The target is a reductase of the ArsC family. The site in question is built mostly from helices, with contributions from loops, and it places charged side chains beside a hydrophobic patch.

Target sequence: MIILYGIPNCDTVKKARAWLTAQGVNYQFHDFKKQGVPPERLAVWTQAAGWDKLLNRQGTTWRKLDPATQAAVHDAATAQTLMRANPSVIKRPVVEWDTGITLGFDVAGWAARVRT

Starting binder, a helical miniprotein of 82 residues: SNEEKAVLNVLEEDIESNLSEEAKGRLERFVERLREAEERGELGAEAVEMIWSYMVLADESDEGKSAVYARMIEEVEEYLAQ

Co-folded model of the target and the binder:
Amino acid sequence: MIILYGIPNCDTVKKARAWLTAQGVNYQFHDFKKQGVPPERLAVWTQAAGWDKLLNRQGTTWRKLDPATQAAVHDAATAQTLMRANPSVIKRPVVEWDTGITLGFDVAGWAARVRT
Amino acid sequence: SNEEKAVLNVLEEDIESNLSEEAKGRLERFVERLREAEERGELGAEAVEMIWSYMVLADESDEGKSAVYARMIEEVEEYLAQ
């Protein structure tokens, strides 16, 4: 079972979903805004990838946070607290494949996965 | 092919939704040329992957979609001219 997590109006998430559909890949979509950020999955992703890679510091949601809020994020626990409250700071999409996870939409990497 | 048609449909929608009328003209003509290439069987899987990769880069880049897409036009057209 492939599960794609994100926000439906995010441009990259929309493109990633269209790409999977074009490949004929079945997947389930988890909408962070409607369904929330699952705490146990977030902990697993943080352990697998590291909180620093999971946190999208280049996006506008992060850049608009006040400096004190940004400075408070300095480890896995504080990052997860921020991500649960602000799903838009999570690198999107998060994809749980049959084995492992990926962050973001990497066209060449995803093509290699779906061929096998 | 379905993959070729899909990337062109997504690119066209992204242009319509996310760019000013001023920025659209060159890109709309580019999409028209790509659709003609697809109809002639001249687009190909490598061009499709390039277009997907540029769209993702444009979503993530600080320099803005118009600048990234200008580079996309140049590189894809150069590739197809070979």
């Amino acid at each position: 079972m492939i599960i794609l997590y994100g926000i439906p109006n995010c441009d990259t998430v929309k493109k990633a979903r269209a790409w999977l559909t074009a490949q004929g890949v079945n997947y389930q979509f988890h909408d962070f805004k409607k369904q929330g950020v699952p705490p146990e999955r977030l902990a697993v992703w943080t352990q697998a990838a590291g909180w620093d890679k999971l946190l999208n510091r280049q996006g506008t949601t992060w850049r608009k946070l006040d400096p004190a809020t940004q400075a408070a994020v300095h480890d896995a626990a504080t990052a997860q607290t921020l991500m649960r409250a602000n799903p838009s700071v999570i690198k999107r999409p998060v994809v749980e494949w049959d084995t492992g996870i990926t962050l973001g939409f990497d066209v060449a990497g995803w093509a290699a996965r779906v061929r096998t | 092919s379905n993959e070729e048609k899909a990337v062109l449909n997504v690119l066209e929608e992204d242009i319509e939704s996310n760019l000013s009328e001023e920025a659209k003209g060159r890109l709309e003509r580019f999409v028209e040329r790509l659709r003609e290439a697809e109809e002639r069987g001249e687009l190909g899987a490598e061009a499709v992957e390039m277009i997907w990769s540029y769209m993702v880069l444009a979503d993530e880049s600080d320099e803005g979609k118009s600048a990234v897409y200008a580079r996309m036009i140049e590189e894809v057209e150069e590739y197809l001219a070979q």

The target's polar residues at the site include Asp11, Thr12, Lys15, Arg63 and Lys91, while Ala18, Trp19, Phe105 and Val107 form the patch. All structures here are computed models, and each outcome is a prediction drawn from them, not a measurement. Every variant is made from the working design, the best so far, and compared with it.

## Variant 1

Problem: The binder's Val7, in helix 1, has no lasting contact with the target. What does Val7→Ala do?

Solution: It is predicted to be harmless but no improvement, so Val7 stays. Ala7 is also out of contact, which probably explains the indifference. The binder's Met55 gains a backbone hydrogen bond to target Lys15, without evident benefit.

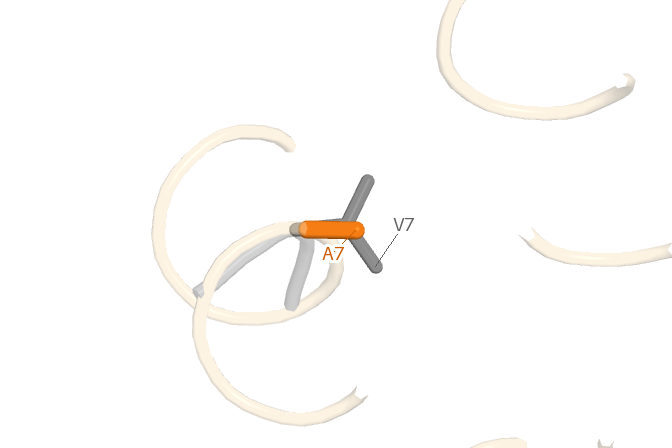
Val7→Ala, with the old side chain gray and the new one orange; target residues, blue in close-ups, are too distant to appear here. These views use one predicted model apiece and draw its polar contacts as dashes; only those that persist from model to model count as bonds in the text.

## Variant 2

Problem: Asp59, in binder helix 3, hydrogen-bonds to the side chain and backbone of target Thr12 and forms a salt bridge with Lys15. It lies against both Lys15 and the like-charged Asp11. How does Asp59→Tyr fare?

Solution: The prediction is severely harmful, and Asp59 is kept. The binder can no longer be placed reliably on the target. A bulky, neutral ring probably cannot reproduce the carboxylate's polar network.

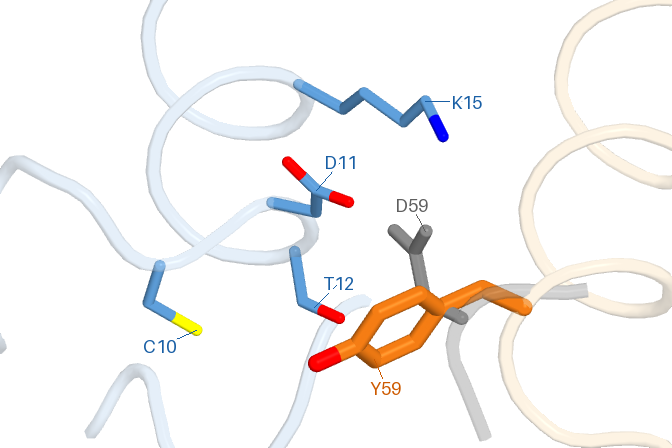
Asp59→Tyr, with target Cys10, Asp11, Thr12 and Lys15.

## Variant 3

Problem: Trp52, in binder helix 3, rests against target Lys15, Ala18, Trp19, Phe105 and Val107. What follows from Trp52→Leu?

Solution: This substitution is predicted to be very harmful and is dropped. No dependable binding geometry emerges. Leucine is hydrophobic, but likely covers too little of the surface that the broad indole spans.

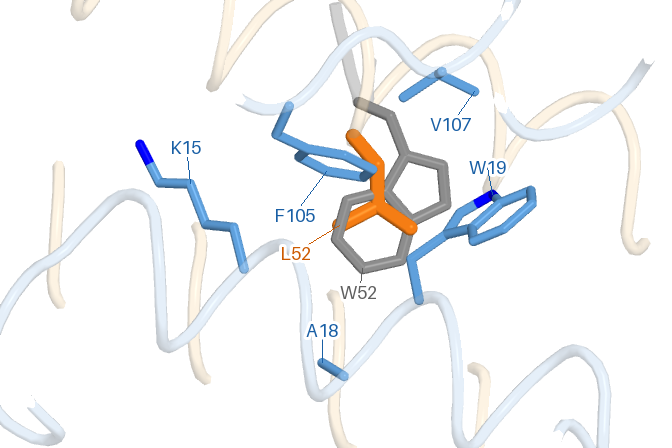
Trp52→Leu among target Lys15, Ala18, Trp19, Phe105 and Val107.

## Variant 4

Problem: Asp14, in binder helix 1, leans on target Lys15 and pairs with its charge. Glu60, in helix 3, forms a salt bridge with target Lys91. What is the effect of Asp14→Thr + Glu60→Val?

Solution: The pair is predicted to be harmful, and neither is kept. Thr14 only grazes Lys15, and Val60 has no stable partner. Also lost are binder Glu49's contact with target Ala108, Trp52's with target Phe105, and Asp62's salt bridge to target Arg63. Reduced charge pairing is a plausible cause, though the blame cannot be divided.

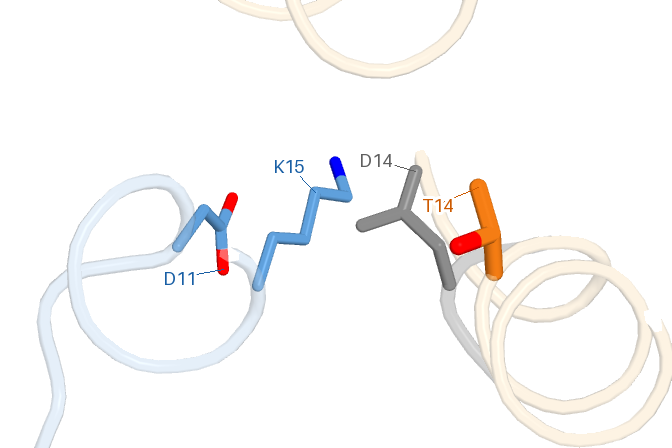
Asp14→Thr, with target Asp11 and Lys15.

## Variant 5

Problem: Ala45, in binder helix 3, makes no consistent contact with the target. Does Ala45→Glu matter?

Solution: It is predicted to be helpful, and Glu45 enters the working design. The glutamate finds no steady partner on the target either, so the contacts do not explain the gain.

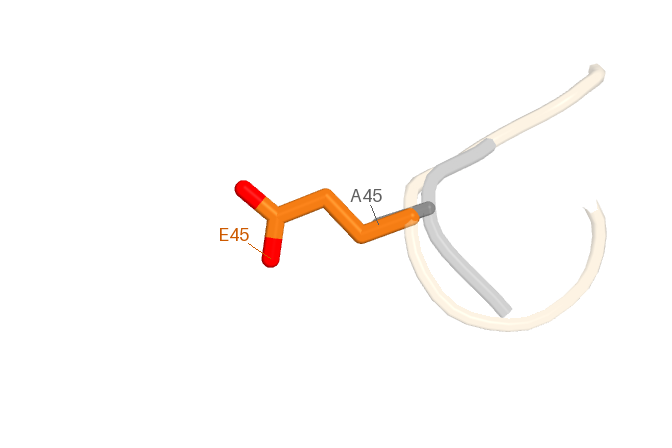
Ala45→Glu, with no target residue near enough to draw.

## Variant 6

Problem: Val31, in binder helix 2, does not engage the target. What comes of Val31→Ile?

Solution: The prediction is a helpful change, and Ile31 is carried forward. It too stays off the target, while binder Val10 loses a contact with target Lys15. Neither fact accounts for the result. The extra methylene might improve the binder's internal packing, but that is conjecture.

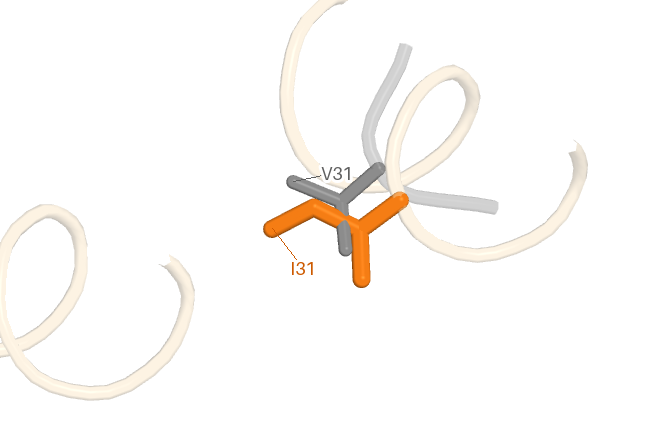
Val31→Ile, with no target residue within drawing range.

## Variant 7

Problem: In binder helix 3, Glu49 brushes target Val107 and Ala108, and Ser53 brushes Val107. How does Glu49→Leu + Ser53→Phe compare?

Solution: Together they are predicted to be helpful, and both join the working design. Leu49 settles against Val107, whereas Phe53 holds no regular target contact. Leucine plausibly suits a nonpolar valine better than glutamate does, although this variant isolates neither substitution.

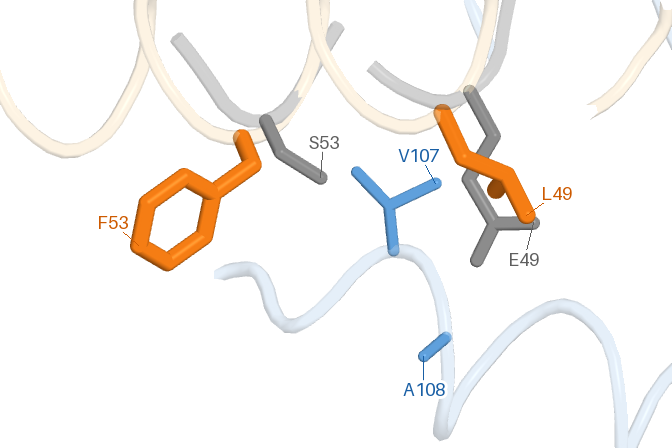
Glu49→Leu + Ser53→Phe, with target Val107 and Ala108.

## Variant 8

Problem: The binder's Trp52 now lies against target Lys15, Trp19, Phe105 and Val107. What happens with Trp52→Met?

Solution: Methionine is predicted to be highly harmful, so tryptophan remains. The model gives no trustworthy arrangement of the complex. A slender, flexible chain seems a poor replacement for a wide, rigid ring system.

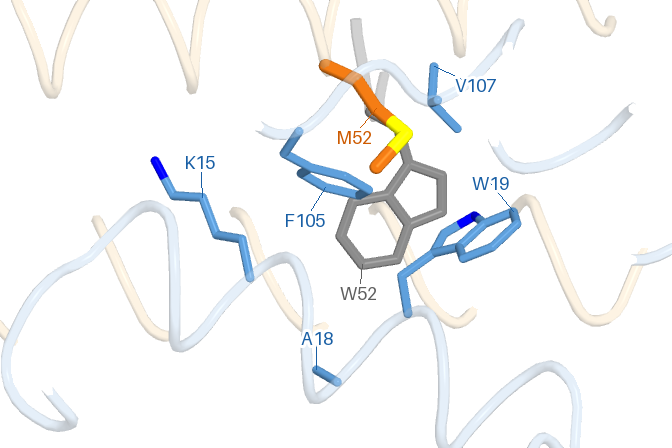
Trp52→Met, with target Lys15, Ala18, Trp19, Phe105 and Val107.

## Variant 9

Problem: Glu60, in binder helix 3, has a salt bridge to target Lys91. What does Glu60→Gln do?

Solution: It comes out as harmful in the prediction and is set aside. Gln60 keeps no steady contact, and binder Asp59 loses its hydrogen bond to the backbone of target Thr12. Since glutamine has nearly glutamate's shape, the charge is probably what matters. That also fits variant 4, which includes valine here.

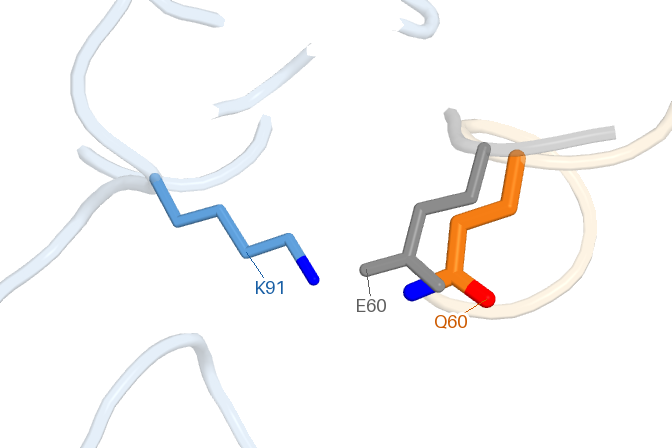
Glu60→Gln, with target Lys91.

## Variant 10

Problem: Leu57 belongs to binder helix 3 but has no sustained target contact. What is expected of Leu57→Glu?

Solution: The change is predicted to be harmless, with no advantage, and Leu57 is retained. Glu57 does not engage the target either, which likely explains the tolerance. The backbone hydrogen bond between binder Met55 and target Lys15 appears again.

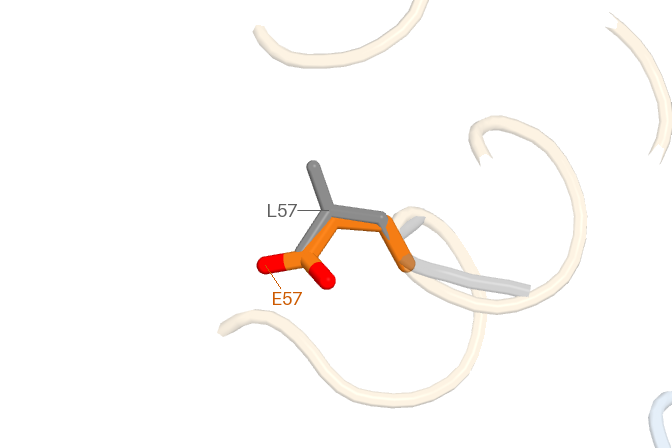
Leu57→Glu, with no target residue close enough to show.

## Variant 11

Problem: In binder helix 3, Met55 rests on target Lys15. Asp59 touches target Asp11, hydrogen-bonds to Thr12 and pairs with Lys15. How does Met55→Phe + Asp59→Asn turn out?

Solution: The combination is predicted to be severely harmful and is discarded. With no reliable placement, new contacts cannot be read. Asparagine gives up the salt bridge, and phenylalanine may crowd Lys15; either or both could be responsible.

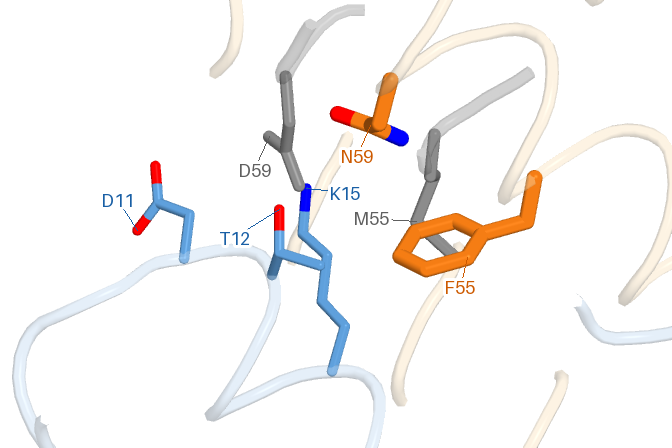
Met55→Phe + Asp59→Asn, with target Asp11, Thr12 and Lys15.

## Variant 12

Problem: Binder Trp52 spans target Lys15, Trp19, Phe105 and Val107. What results from Trp52→Val?

Solution: A very harmful effect is predicted, and the working design stands. The binder finds no convincing position. Valine is probably too short to reach across the patch, and its branching near the backbone is generally unfavorable in a helix.

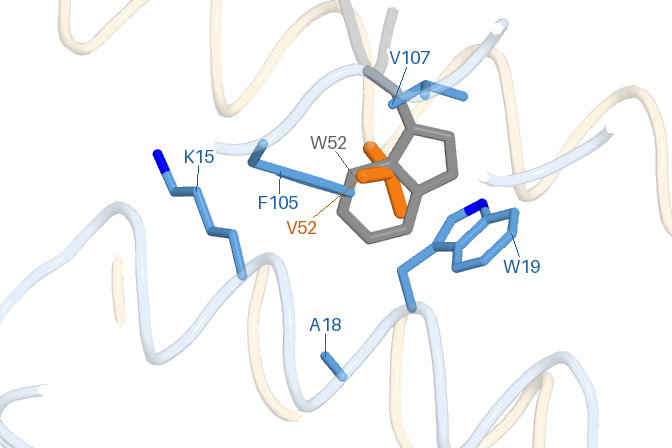
Trp52→Val, with target Lys15, Ala18, Trp19, Phe105 and Val107.

## Variant 13

Problem: The binder's Asp59 sits close to the negative charge of target Asp11 while bonding with Thr12 and Lys15. What does the charge reversal Asp59→Lys bring?

Solution: It is predicted to be strongly harmful, and Asp59 stays. No well-defined complex is obtained. Lysine could in principle pair with Asp11, but it would repel Lys15 and cannot accept hydrogen bonds from Thr12. As with tyrosine and asparagine, losing the carboxylate is a likely cost.

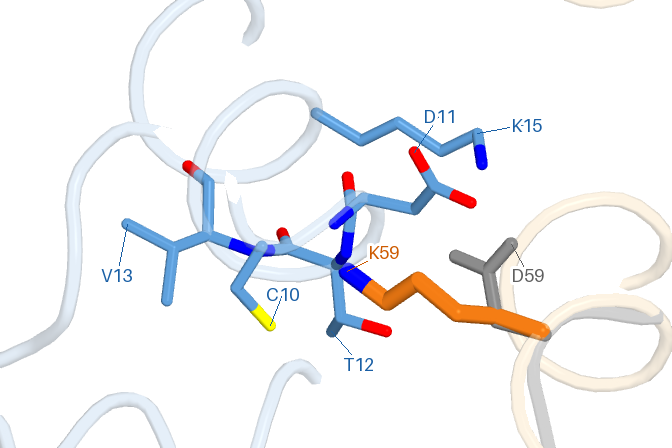
Asp59→Lys laid onto the earlier design's pose, with target Cys10, Asp11, Thr12, Val13 and Lys15.

## Variant 14

Problem: Neither Gly25, in binder helix 2, nor Phe53, in helix 3, is in steady contact with the target. What about Gly25→Ala + Phe53→Ser?

Solution: The pair is predicted to be harmless but gains nothing, so Gly25 and Phe53 remain. Ala25 stays off the target, Ser53 skims target Val107, and binder Leu49 adds a contact with target Ala108. That serine can return suggests Leu49 supplies the gain in variant 7, although Ala25 could be masking a loss.

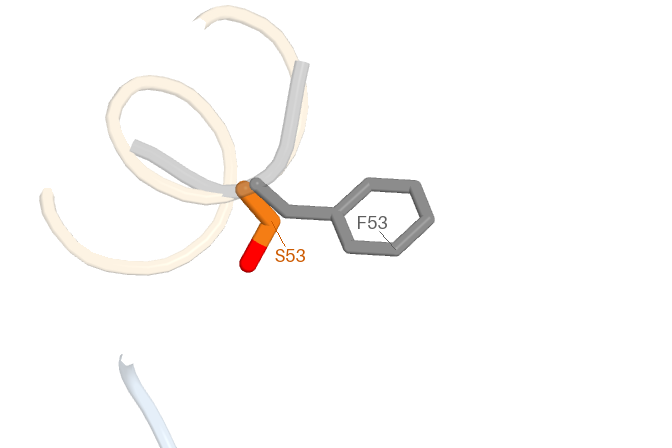
Phe53→Ser, with no target residue near enough to include.

## Variant 15

Problem: Asn18, in binder helix 1, makes only glancing contact with target Asp11. How does Asn18→Arg fare?

Solution: Arginine is predicted to be harmful and is not adopted. It does form a salt bridge with Asp11, so the contacts leave the result unexplained. Perhaps another positive charge is unwelcome where binder Lys65 already pairs with Asp11, close to target Lys15.

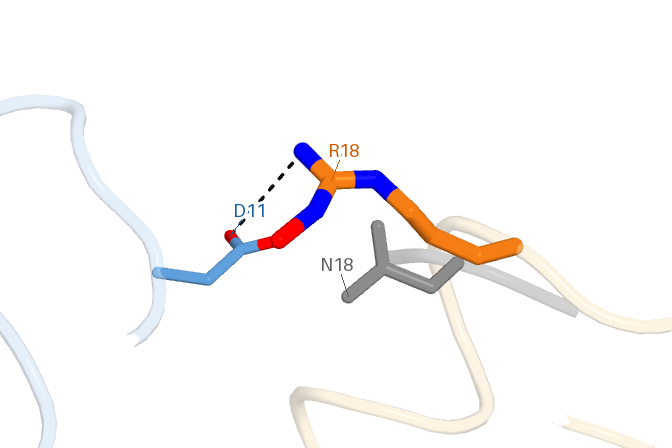
Asn18→Arg, with target Asp11.

## Variant 16

Problem: The indole of binder Trp52 contacts target Lys15, Trp19, Phe105 and Val107. What is the effect of Trp52→Phe?

Solution: The prediction is very harmful, and Trp52 is kept. Phe52 still meets Trp19, Phe105 and Val107, but no longer Lys15. Taken with leucine, methionine and valine, this suggests that the position needs the indole's full reach as well as its hydrophobic character.

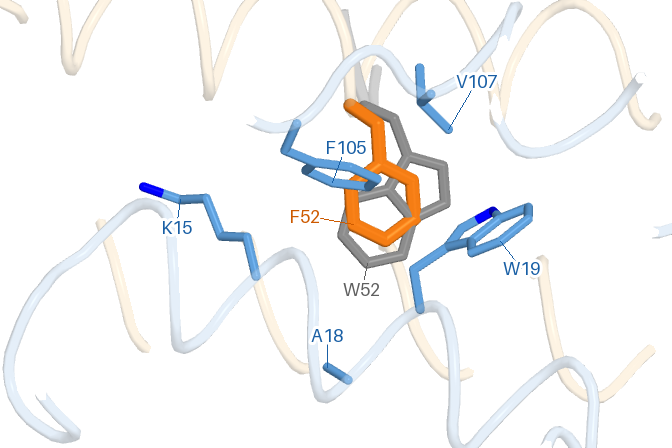
Trp52→Phe, with target Lys15, Ala18, Trp19, Phe105 and Val107.

## The final design

The best design overall is variant 7, which carries Val31→Ile + Ala45→Glu + Glu49→Leu + Ser53→Phe. It is predicted to bind far better than the starting binder, and its interface is modelled with confidence.

Final sequence: SNEEKAVLNVLEEDIESNLSEEAKGRLERFIERLREAEERGELGEEAVLMIWFYMVLADESDEGKSAVYARMIEEVEEYLAQ

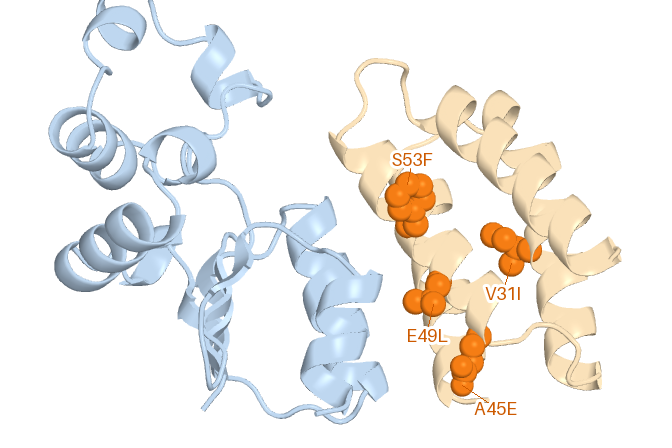
The whole final complex, with the target pale blue, the binder pale orange and the side chains that differ from the start as orange spheres.

The predictions favor an interface carried by binder helix 3, with two anchors. One is tryptophan at position 52, stretching from target Lys15 across Trp19, Phe105 and Val107. The other is aspartate at 59, joining target Thr12 and Lys15. They also favor a negative charge at 60 for target Lys91, and probably leucine at 49 for target Val107. Away from the interface, Ile31 and Glu45 are preferred for reasons the contacts do not reveal.

Other contacts support the modelled interface but are not tested in isolation. Binder Met55 and Val56 lie on target Lys15 and Phe105, respectively. Binder Asp14, Asp62 and Lys65 pair with target Lys15, Arg63 and Asp11, and binder Glu3 hydrogen-bonds to target Gln23.

The predictions argue against smaller side chains at binder position 52, even an aromatic one, against removing the carboxylate at 59 or 60, and against arginine at 18, despite the salt bridge it adds.